User: A tryptophan on one helix of a Heyndrickxia flavoprotein marks a site of mixed aromatic and acidic residues. I have a nanobody directed at it, with each chain numbered sequentially rather than by an antibody scheme.

Target: MDSTFHPFLNKYLAIWGKSSLQELKELISENYQAREITGKEIIDFGFIESIEGWEQGFHFVVENGAEWELNKLSIIQLNKREVLAIIFAALVINGERLDNGNLFFQTFRREINNDWKLVRSYIEAGALTDFVLNEWEENIF

Starting nanobody: QVQLVESGGALVQPGGSLRLSCAASGFTSGIVSARWYRQAPGKEREWVAGMRYFSGPPSYEDSVKGRFTISRDDARNTVYLQMNSLKPEDTAVYYCNVYTIREYWGQGTQVTVSS

This is the structural model for those sequences.
């Protein structure tokens, strides 16, 4: 694993956790592409829609006094410059975790200038928190 | 108990406006997406507008684009449909649909556009 990735991922998750849209935008590639699954719906979107989605989610967090609970589930080297991180994101409101969250499969690429950027995501929206987190711990293979 | 309650349906003249509300209560899961559907007499239920809470702008069925706006109030856990420039063909029962870990439907609110 590239030794610069874990420090980057920790920074990325800290920025997400404090709902800092301006800092987060700097970590997302302008060529970003994503697919999100929500029940029966499948939507593909790019950089612009991603920023709008982050803005909406961060606004919800601020308006409701919520906190992010970000769980690193796995980190997988794909090639010399790309790493897949699997992250489960849930919200805590008034000390109580909501029953659901979003499961993110996020690919980061080390660019030619040695900066890491988020370049792709696959998102399972609305997954049941306890099912994902318990299954992950119990079924590591 | 999980509930979705639509309100705001009424009889209105062509060209008029209405705002529909969908109040969500009893949810222990966060709302991931909200949608409005409508069903005219003798027709199948059709999608009208939708929004995902963490993805991109709202989307609309072609015949309502520019006239209808979906929105939300996160503090009140309520979804809205603003309907402007209403036409007789907009007459239908309007249903709120919400997804969390599964799909939930409201009971509907009647919109009638008639002289």
């Amino acid at each position: 694993m590239d030794s610069t990735f874990h420090p980057f991922l920790n920074k990325y998750l800290a920025i997400w956790g404090k709902s800092s849209l301006q800092e987060l935008k700097e970590l997302i590639s302008e060529n970003y592409q994503a697919r999100e699954i929500t029940g029966k719906e499948i939507i593909d979107f790019g950089f612009i829609e991603s920023i709008e989605g982050w803005e909406q989610g961060f606004h919800f967090v601020v308006e409701n006094g919520a906190e992010w609970e970000l769980n690193k589930l796995s980190i997988i080297q794909l090639n010399k410059r790309e790493v897949l991180a699997i992250i489960f994101a849930a919200l805590v409101i008034n000390g109580e975790r909501l029953d659901n969250g979003n499961l993110f499969f996020q690919t980061f690429r080390r660019e030619i200038n040695n900066d890491w950027k988020l370049v792709r995501s696959y998102i399972e929206a609305g997954a049941l928190t306890d099912f994902v987190l318990n299954e992950w711990e119990e079924n590591i293979f | 108990q999980v509930q979705l309650v639509e309100s705001g349906g009424a009889l209105v003249q062509p060209g008029g406006s209405l705002r529909l509300s969908c109040a969500a209560s009893g949810f222990t899961s966060g709302i991931v997406s909200a949608r409005w559907y409508r069903q005219a007499p003798g027709k199948e239920r059709e999608w009208v507008a939708g929004m995902r809470y963490f993805s991109g702008p709202p989307s609309y069925e072609d015949s309502v684009k520019g006239r209808f706006t979906i929105s939300r109030d996160d503090a009140r856990n309520t979804v809205y449909l603003q309907m402007n420039s209403l036409k007789p063909e907009d007459t239908a029962v309007y249903y709120c649909n919400v997804y969390t870990i599964r799909e939930y439907w409201g009971q509907g609110t009647q919109v009638t556009v008639s002289s």

How does it sit?

Advisor: All structures and outcomes here are computed predictions, with no binding measurements behind them. CDR1 lies along the target's D99 and N100, CDR2 reaches from its E36 strand to the helix carrying W54, and CDR3 touches its T38, G39 and L128. This sequence is the working design until a mutant surpasses it.

User: What does V32->N + Y99->L do to the nanobody?

Advisor: Predicted binding is reduced. V32 in CDR1 normally rests on the target's T38 and A125, and Y99 in CDR3 on its T38 and G39. The mutant has no reliable pose, but a polar amide and a shorter leucine may cover this patch less well.

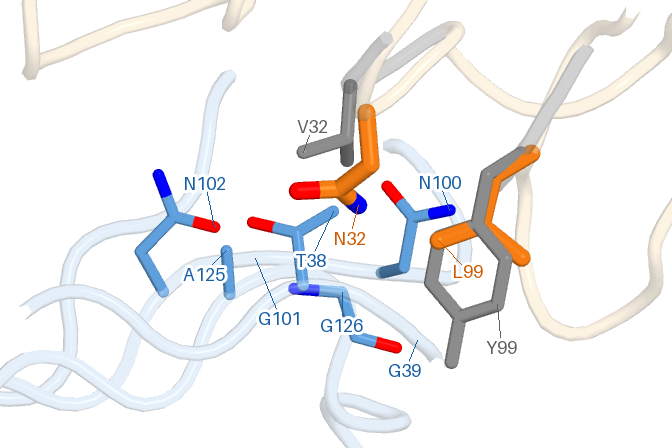
V32->N + Y99->L near target T38, G39 and A125, with old side chains gray, new ones orange and target residues blue. In every panel, a dashed line is a polar contact in that particular model; the text goes by what most predictions agree on, which may be fewer bonds.

User: And G30->S + Y53->S?

Advisor: The modelled interface deteriorates. G30 in CDR1 hydrogen-bonds through its backbone to the target's N100, while Y53 in CDR2 only grazes the target's Q56 and G57. Serine could make the same backbone bond, and with the mutant's placement uncertain, the cause stays open.

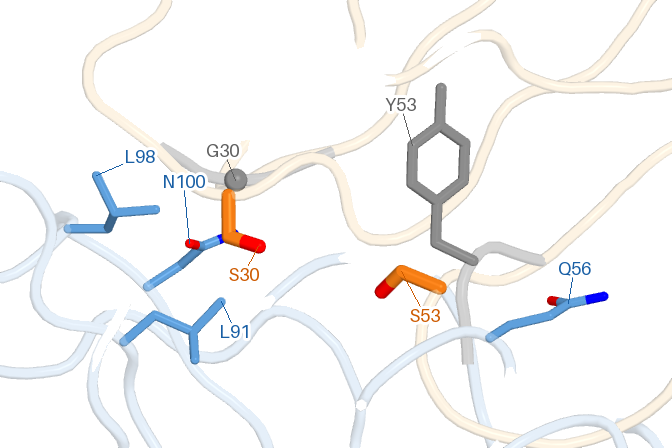
G30->S + Y53->S beside target Q56, L91 and N100.

User: What about G30->S + G56->N?

Advisor: The predicted effect is negative, and no dependable pose emerges. The backbone of G56 in CDR2 bonds to the target's E49 and Q56, a close approach that asparagine might crowd. S30 is also present, so the blame cannot be assigned.

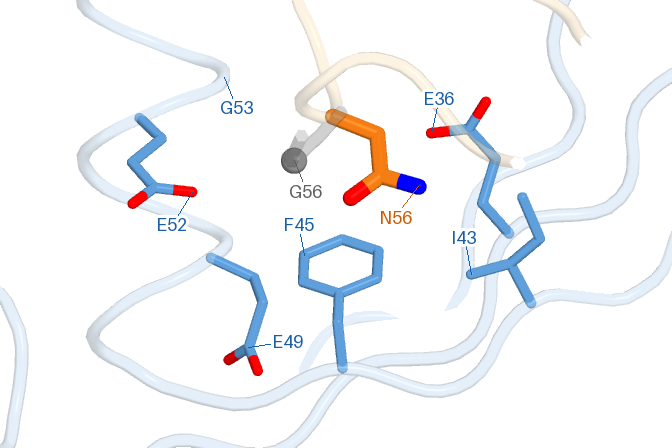
G56->N with target E36, F45 and E49.

User: How does Y53->L + I101->V fare?

Advisor: Predicted binding is essentially unchanged. L53 still brushes the target's Q56, and V101 in CDR3 meets the target's N100 and L128 as isoleucine does. Both positions seem to tolerate a smaller hydrophobic residue, although some contacts from the binder's T28, S29 and G56 disappear. The working design stays.

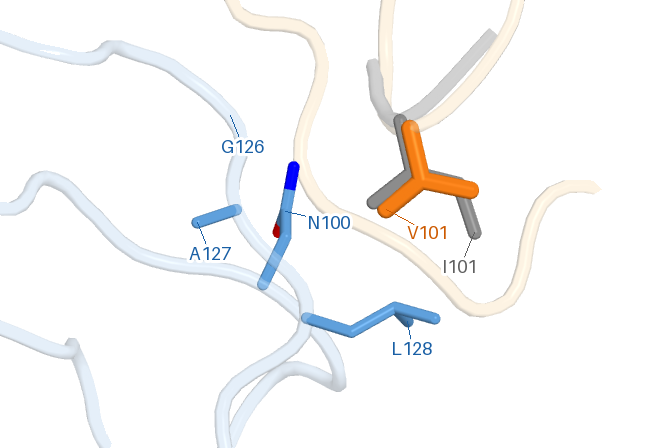
I101->V next to target N100 and L128.

User: Suppose we take F54->A + I101->R.

Advisor: That is computed to be unfavorable. Alanine removes the CDR2 ring lying on the target's G57, and arginine puts a charge where I101 touches the target's L128. Either could cost nonpolar packing, though the pose is too uncertain to tell.

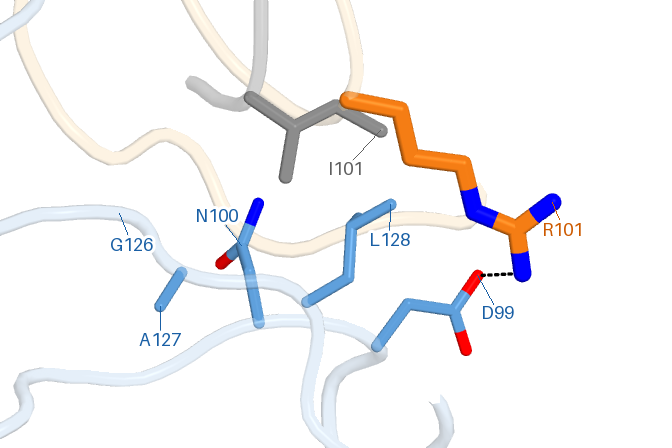
I101->R with target D99, N100 and L128.

User: What happens with R52->D + S55->F?

Advisor: The modelled interface deteriorates, leaving no trustworthy pose. In CDR2, R52 forms a salt bridge with the target's E41 and leans on its I43, while S55 hydrogen-bonds to its E36. Aspartate could repel these glutamates, and phenylalanine cannot supply serine's hydroxyl.

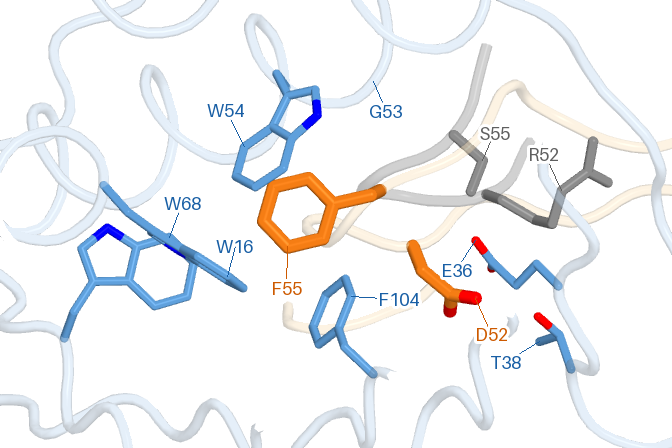
R52->D + S55->F among target E36, T38 and W54.

User: And F54->N + Y99->L?

Advisor: Predicted binding is reduced. Both aromatic rings go, one from the target's G57 and the other from its T38 and G39. Glycines leave exposed backbone that a broad side chain can cover, which may explain the loss, but the new contacts cannot be read reliably.

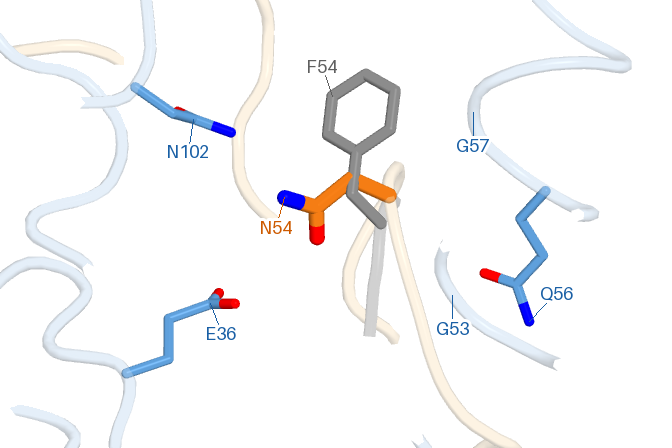
F54->N, laid onto the earlier design's pose, near target G53, Q56 and G57.

User: What does S29->D + G56->Q give?

Advisor: A negative predicted effect, without a settled pose. S29 in CDR1 touches the target's N100, so aspartate could bring a like charge close to the neighboring D99. Glutamine also adds bulk where the binder's G56 backbone meets the helix.

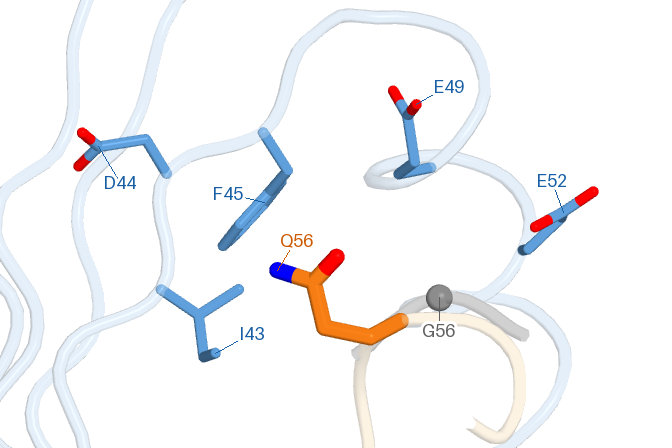
G56->Q beside target I43, F45 and E49.

User: How about S29->L + R52->N?

Advisor: This pair is computed to be unfavorable, and its placement is unclear. Leucine replaces a small polar residue beside the target's N100, and asparagine gives up the salt bridge to the target's E41. Their separate effects are unknown.

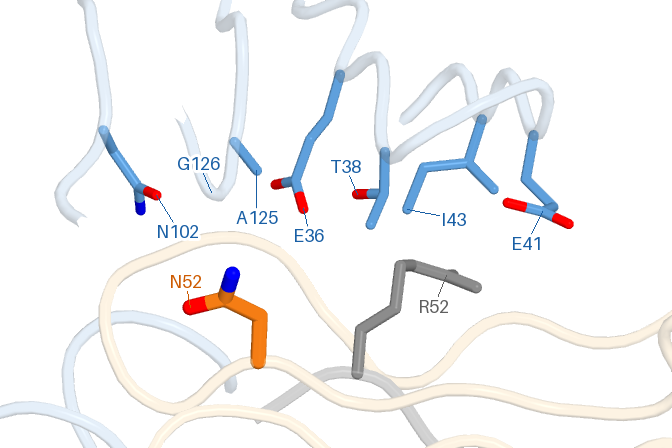
R52->N with target E36, E41 and I43.

User: And Y53->Q + G56->K?

Advisor: Predicted binding is reduced, with no convincing pose. Y53 has little target contact to lose, so I suspect that lysine is too long for the close approach of G56 to the target's E49, despite the complementary charge. The pair cannot establish that.

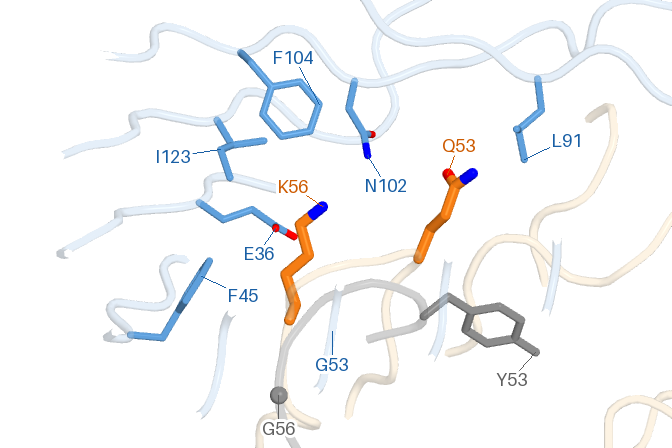
Y53->Q + G56->K near target E36, F45 and G53.

User: What comes of G30->W + R52->P?

Advisor: The modelled interface improves, and this becomes the working design. W30 keeps the backbone bond to the target's N100 and adds packing against its W68, L91, G101 and N102. The broad indole plausibly fills space that glycine leaves empty. P52 retains contact with the target's I43 but gives up the E41 salt bridge; the binder's R35 still pairs with E41, and framework W47 now hydrogen-bonds to it. S29 takes over from T28 in bonding to the target's D99. Neither substitution is tested alone, so they share the credit.

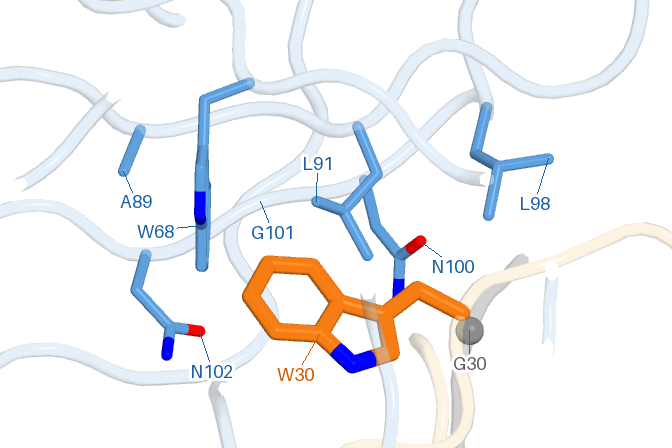
G30->W among target W68, L91, G101 and N102.

User: From there, what does W30->K + G56->A do?

Advisor: The predicted effect is negative, and the pose shifts. K30 lies against the target's F60 and N64, leaving the patch around W68 and the bond to N100. A56 trades what is now a backbone bond to the target's E36 for packing on E36 and F45. Losing the indole's broad contact seems the likelier cause.

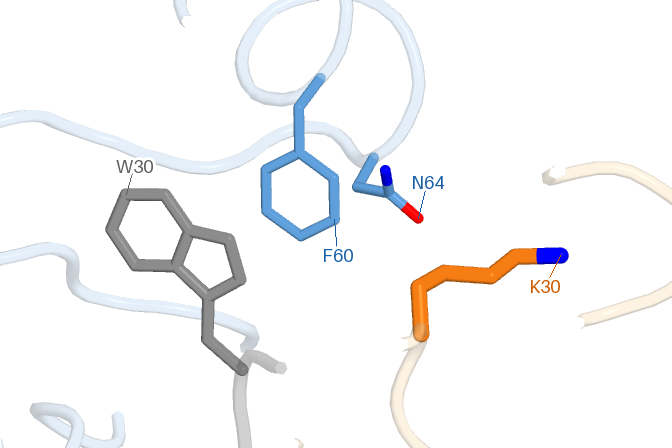
W30->K near target F60 and N64, with the old binder laid onto the new pose.

User: And G56->P + T100->S?

Advisor: Predicted binding is greatly reduced, and the mutant cannot be placed with confidence. Proline lacks a backbone NH and restricts the loop, which could disrupt the bond from G56 to the target's E36. T100 in CDR3 only skims the target's N100 and G126, though serine may also contribute.

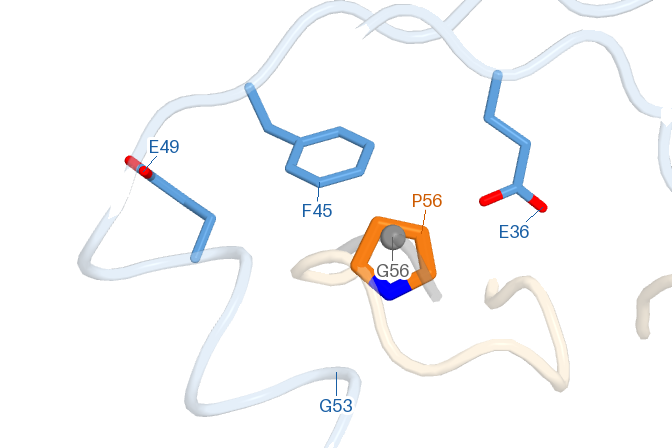
G56->P, laid onto the earlier design's pose, beside target E36, F45 and E49.

User: What about P52->K + S55->F?

Advisor: The predicted effect is about neutral. K52 restores a salt bridge to the target's E41 and still touches I43. F55 exchanges the hydrogen bond to the target's E36 for packing on its F45, S50, G53, W54, F104 and I123. However, the binder's R35 and W47 lose hydrogen bonds and its P57 leaves I43, so gains and losses may cancel. The working design keeps P52 and S55.

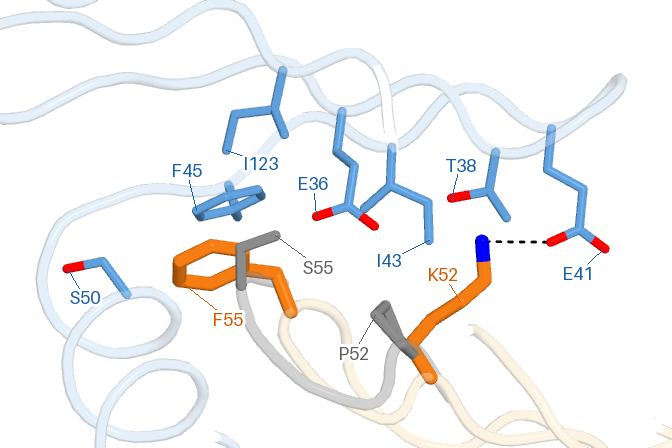
P52->K + S55->F with target E41, I43, F45 and I123.

User: How does F54->L + G56->A turn out?

Advisor: The modelled interface improves greatly, making this the working design. L54 meets the target's W54, G57, W68 and F104, just as F54 does once W30 and P52 are present. A56 swaps its backbone bond for packing on the target's E36 and F45. S55 releases E36, bonds backbone to backbone with the target's G53 and rests on W54, while framework R72 gains contact with the target's Q56. Leucine and the added methyl may together seat CDR2 more snugly.

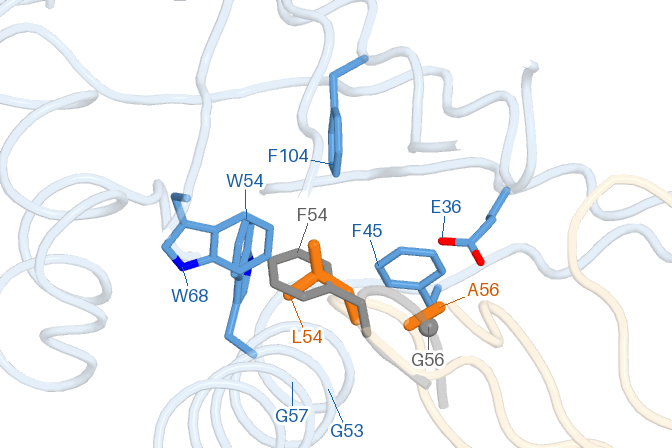
F54->L + G56->A among target E36, F45, W54, W68 and F104.

User: On that background, what about S55->F + T100->N?

Advisor: It is computed to be strongly unfavorable, with no reliable pose. S55 now sits close against the target's G53 and W54, and the binder's T100 makes a backbone bond to the target's N100. Phenylalanine is tolerated in the earlier pairing with K52, so the repacked loop may lack room for it, or the new asparagine may be responsible.

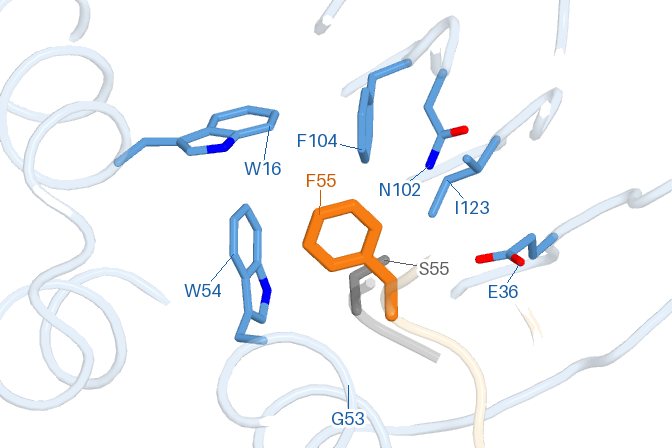
S55->F near target G53, W54 and F104.

User: And S29->T + T100->E?

Advisor: Predicted binding is sharply reduced. T29 loses serine's hydrogen bond to the target's D99 and finds no stable partner, while E100 keeps the backbone bond to the target's N100. W30 slips off the target's W68, G101 and N102 and touches L98. Threonine's branch or glutamate's charge may displace CDR1, costing the indole its packing.

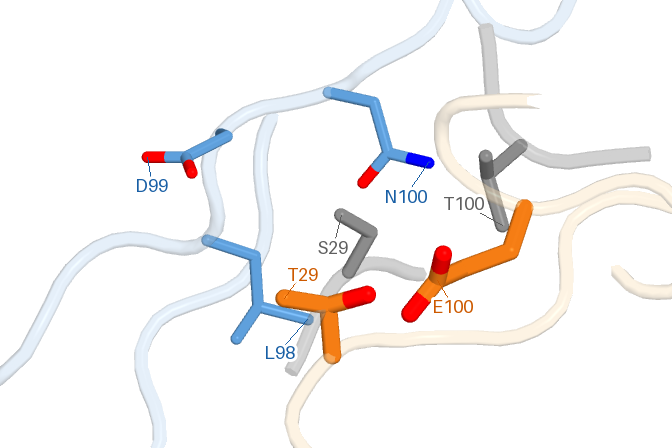
S29->T + T100->E beside target L98, D99 and N100.

User: What does W30->G + A56->G do?

Advisor: The predicted effect is strongly negative. The glycines make backbone bonds to the target's N100 and E36, but the packing of the indole and the methyl is gone. L54 also leaves the target's W54, G57 and F104 for its F60 and L91. This suggests that leucine needs W30, A56 or both to hold it in place.

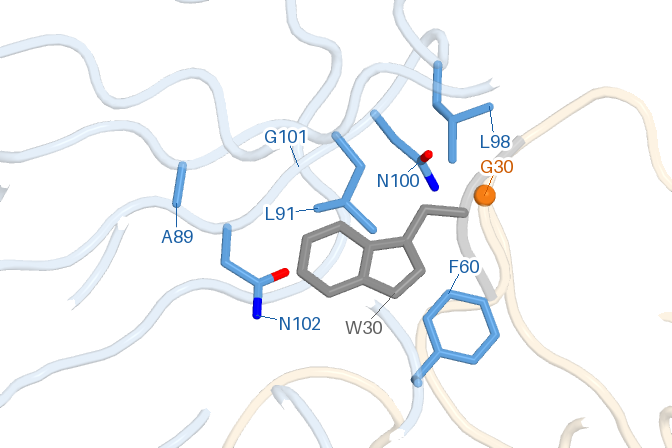
W30->G with target L91, N100, G101 and N102.

User: Which design is best overall, and what does this target want?

Advisor: The best carries G30->W + R52->P + F54->L + G56->A. Its predicted binding is greatly improved over the start, and its modelled interface is confident.

Final nanobody: QVQLVESGGALVQPGGSLRLSCAASGFTSWIVSARWYRQAPGKEREWVAGMPYLSAPPSYEDSVKGRFTISRDDARNTVYLQMNSLKPEDTAVYYCNVYTIREYWGQGTQVTVSS

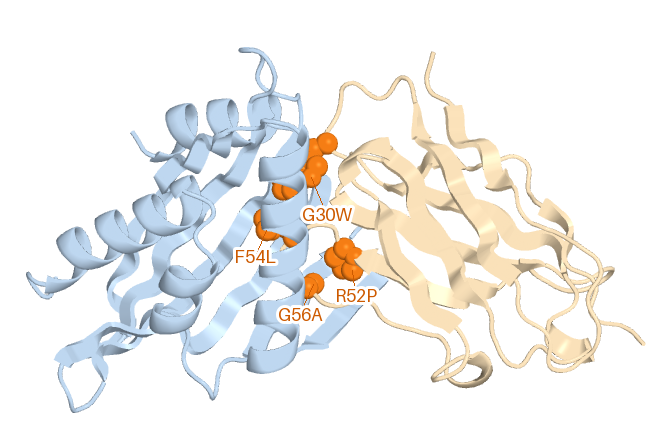
The whole final complex, target pale blue and binder pale orange, with side chains that differ from the start as orange spheres.

The predictions favor fitted nonpolar packing in CDR1 and CDR2: a large aromatic at binder position 30 against the target's W68 and L91, leucine at 54 against its W54 and F104, and a small alanine at 56 against its F45. Proline at 52 covers the target's I43, and a positive charge there appears optional.

Around this core, they favor keeping serines at 29 and 55 for bonds to the target's D99 and G53, R35 paired with its E41, and framework R72 and D74 along its helix. V32, Y99 and I101 cover the target's A125, T38 and L128, respectively.

They disfavor pairs that put glycine back at both 30 and 56, lysine or serine at 30, alanine or asparagine at 54, or proline or larger polar residues at 56, as well as those changing S29 or T100. Since every substitution comes with a partner, these single-position preferences remain inferences.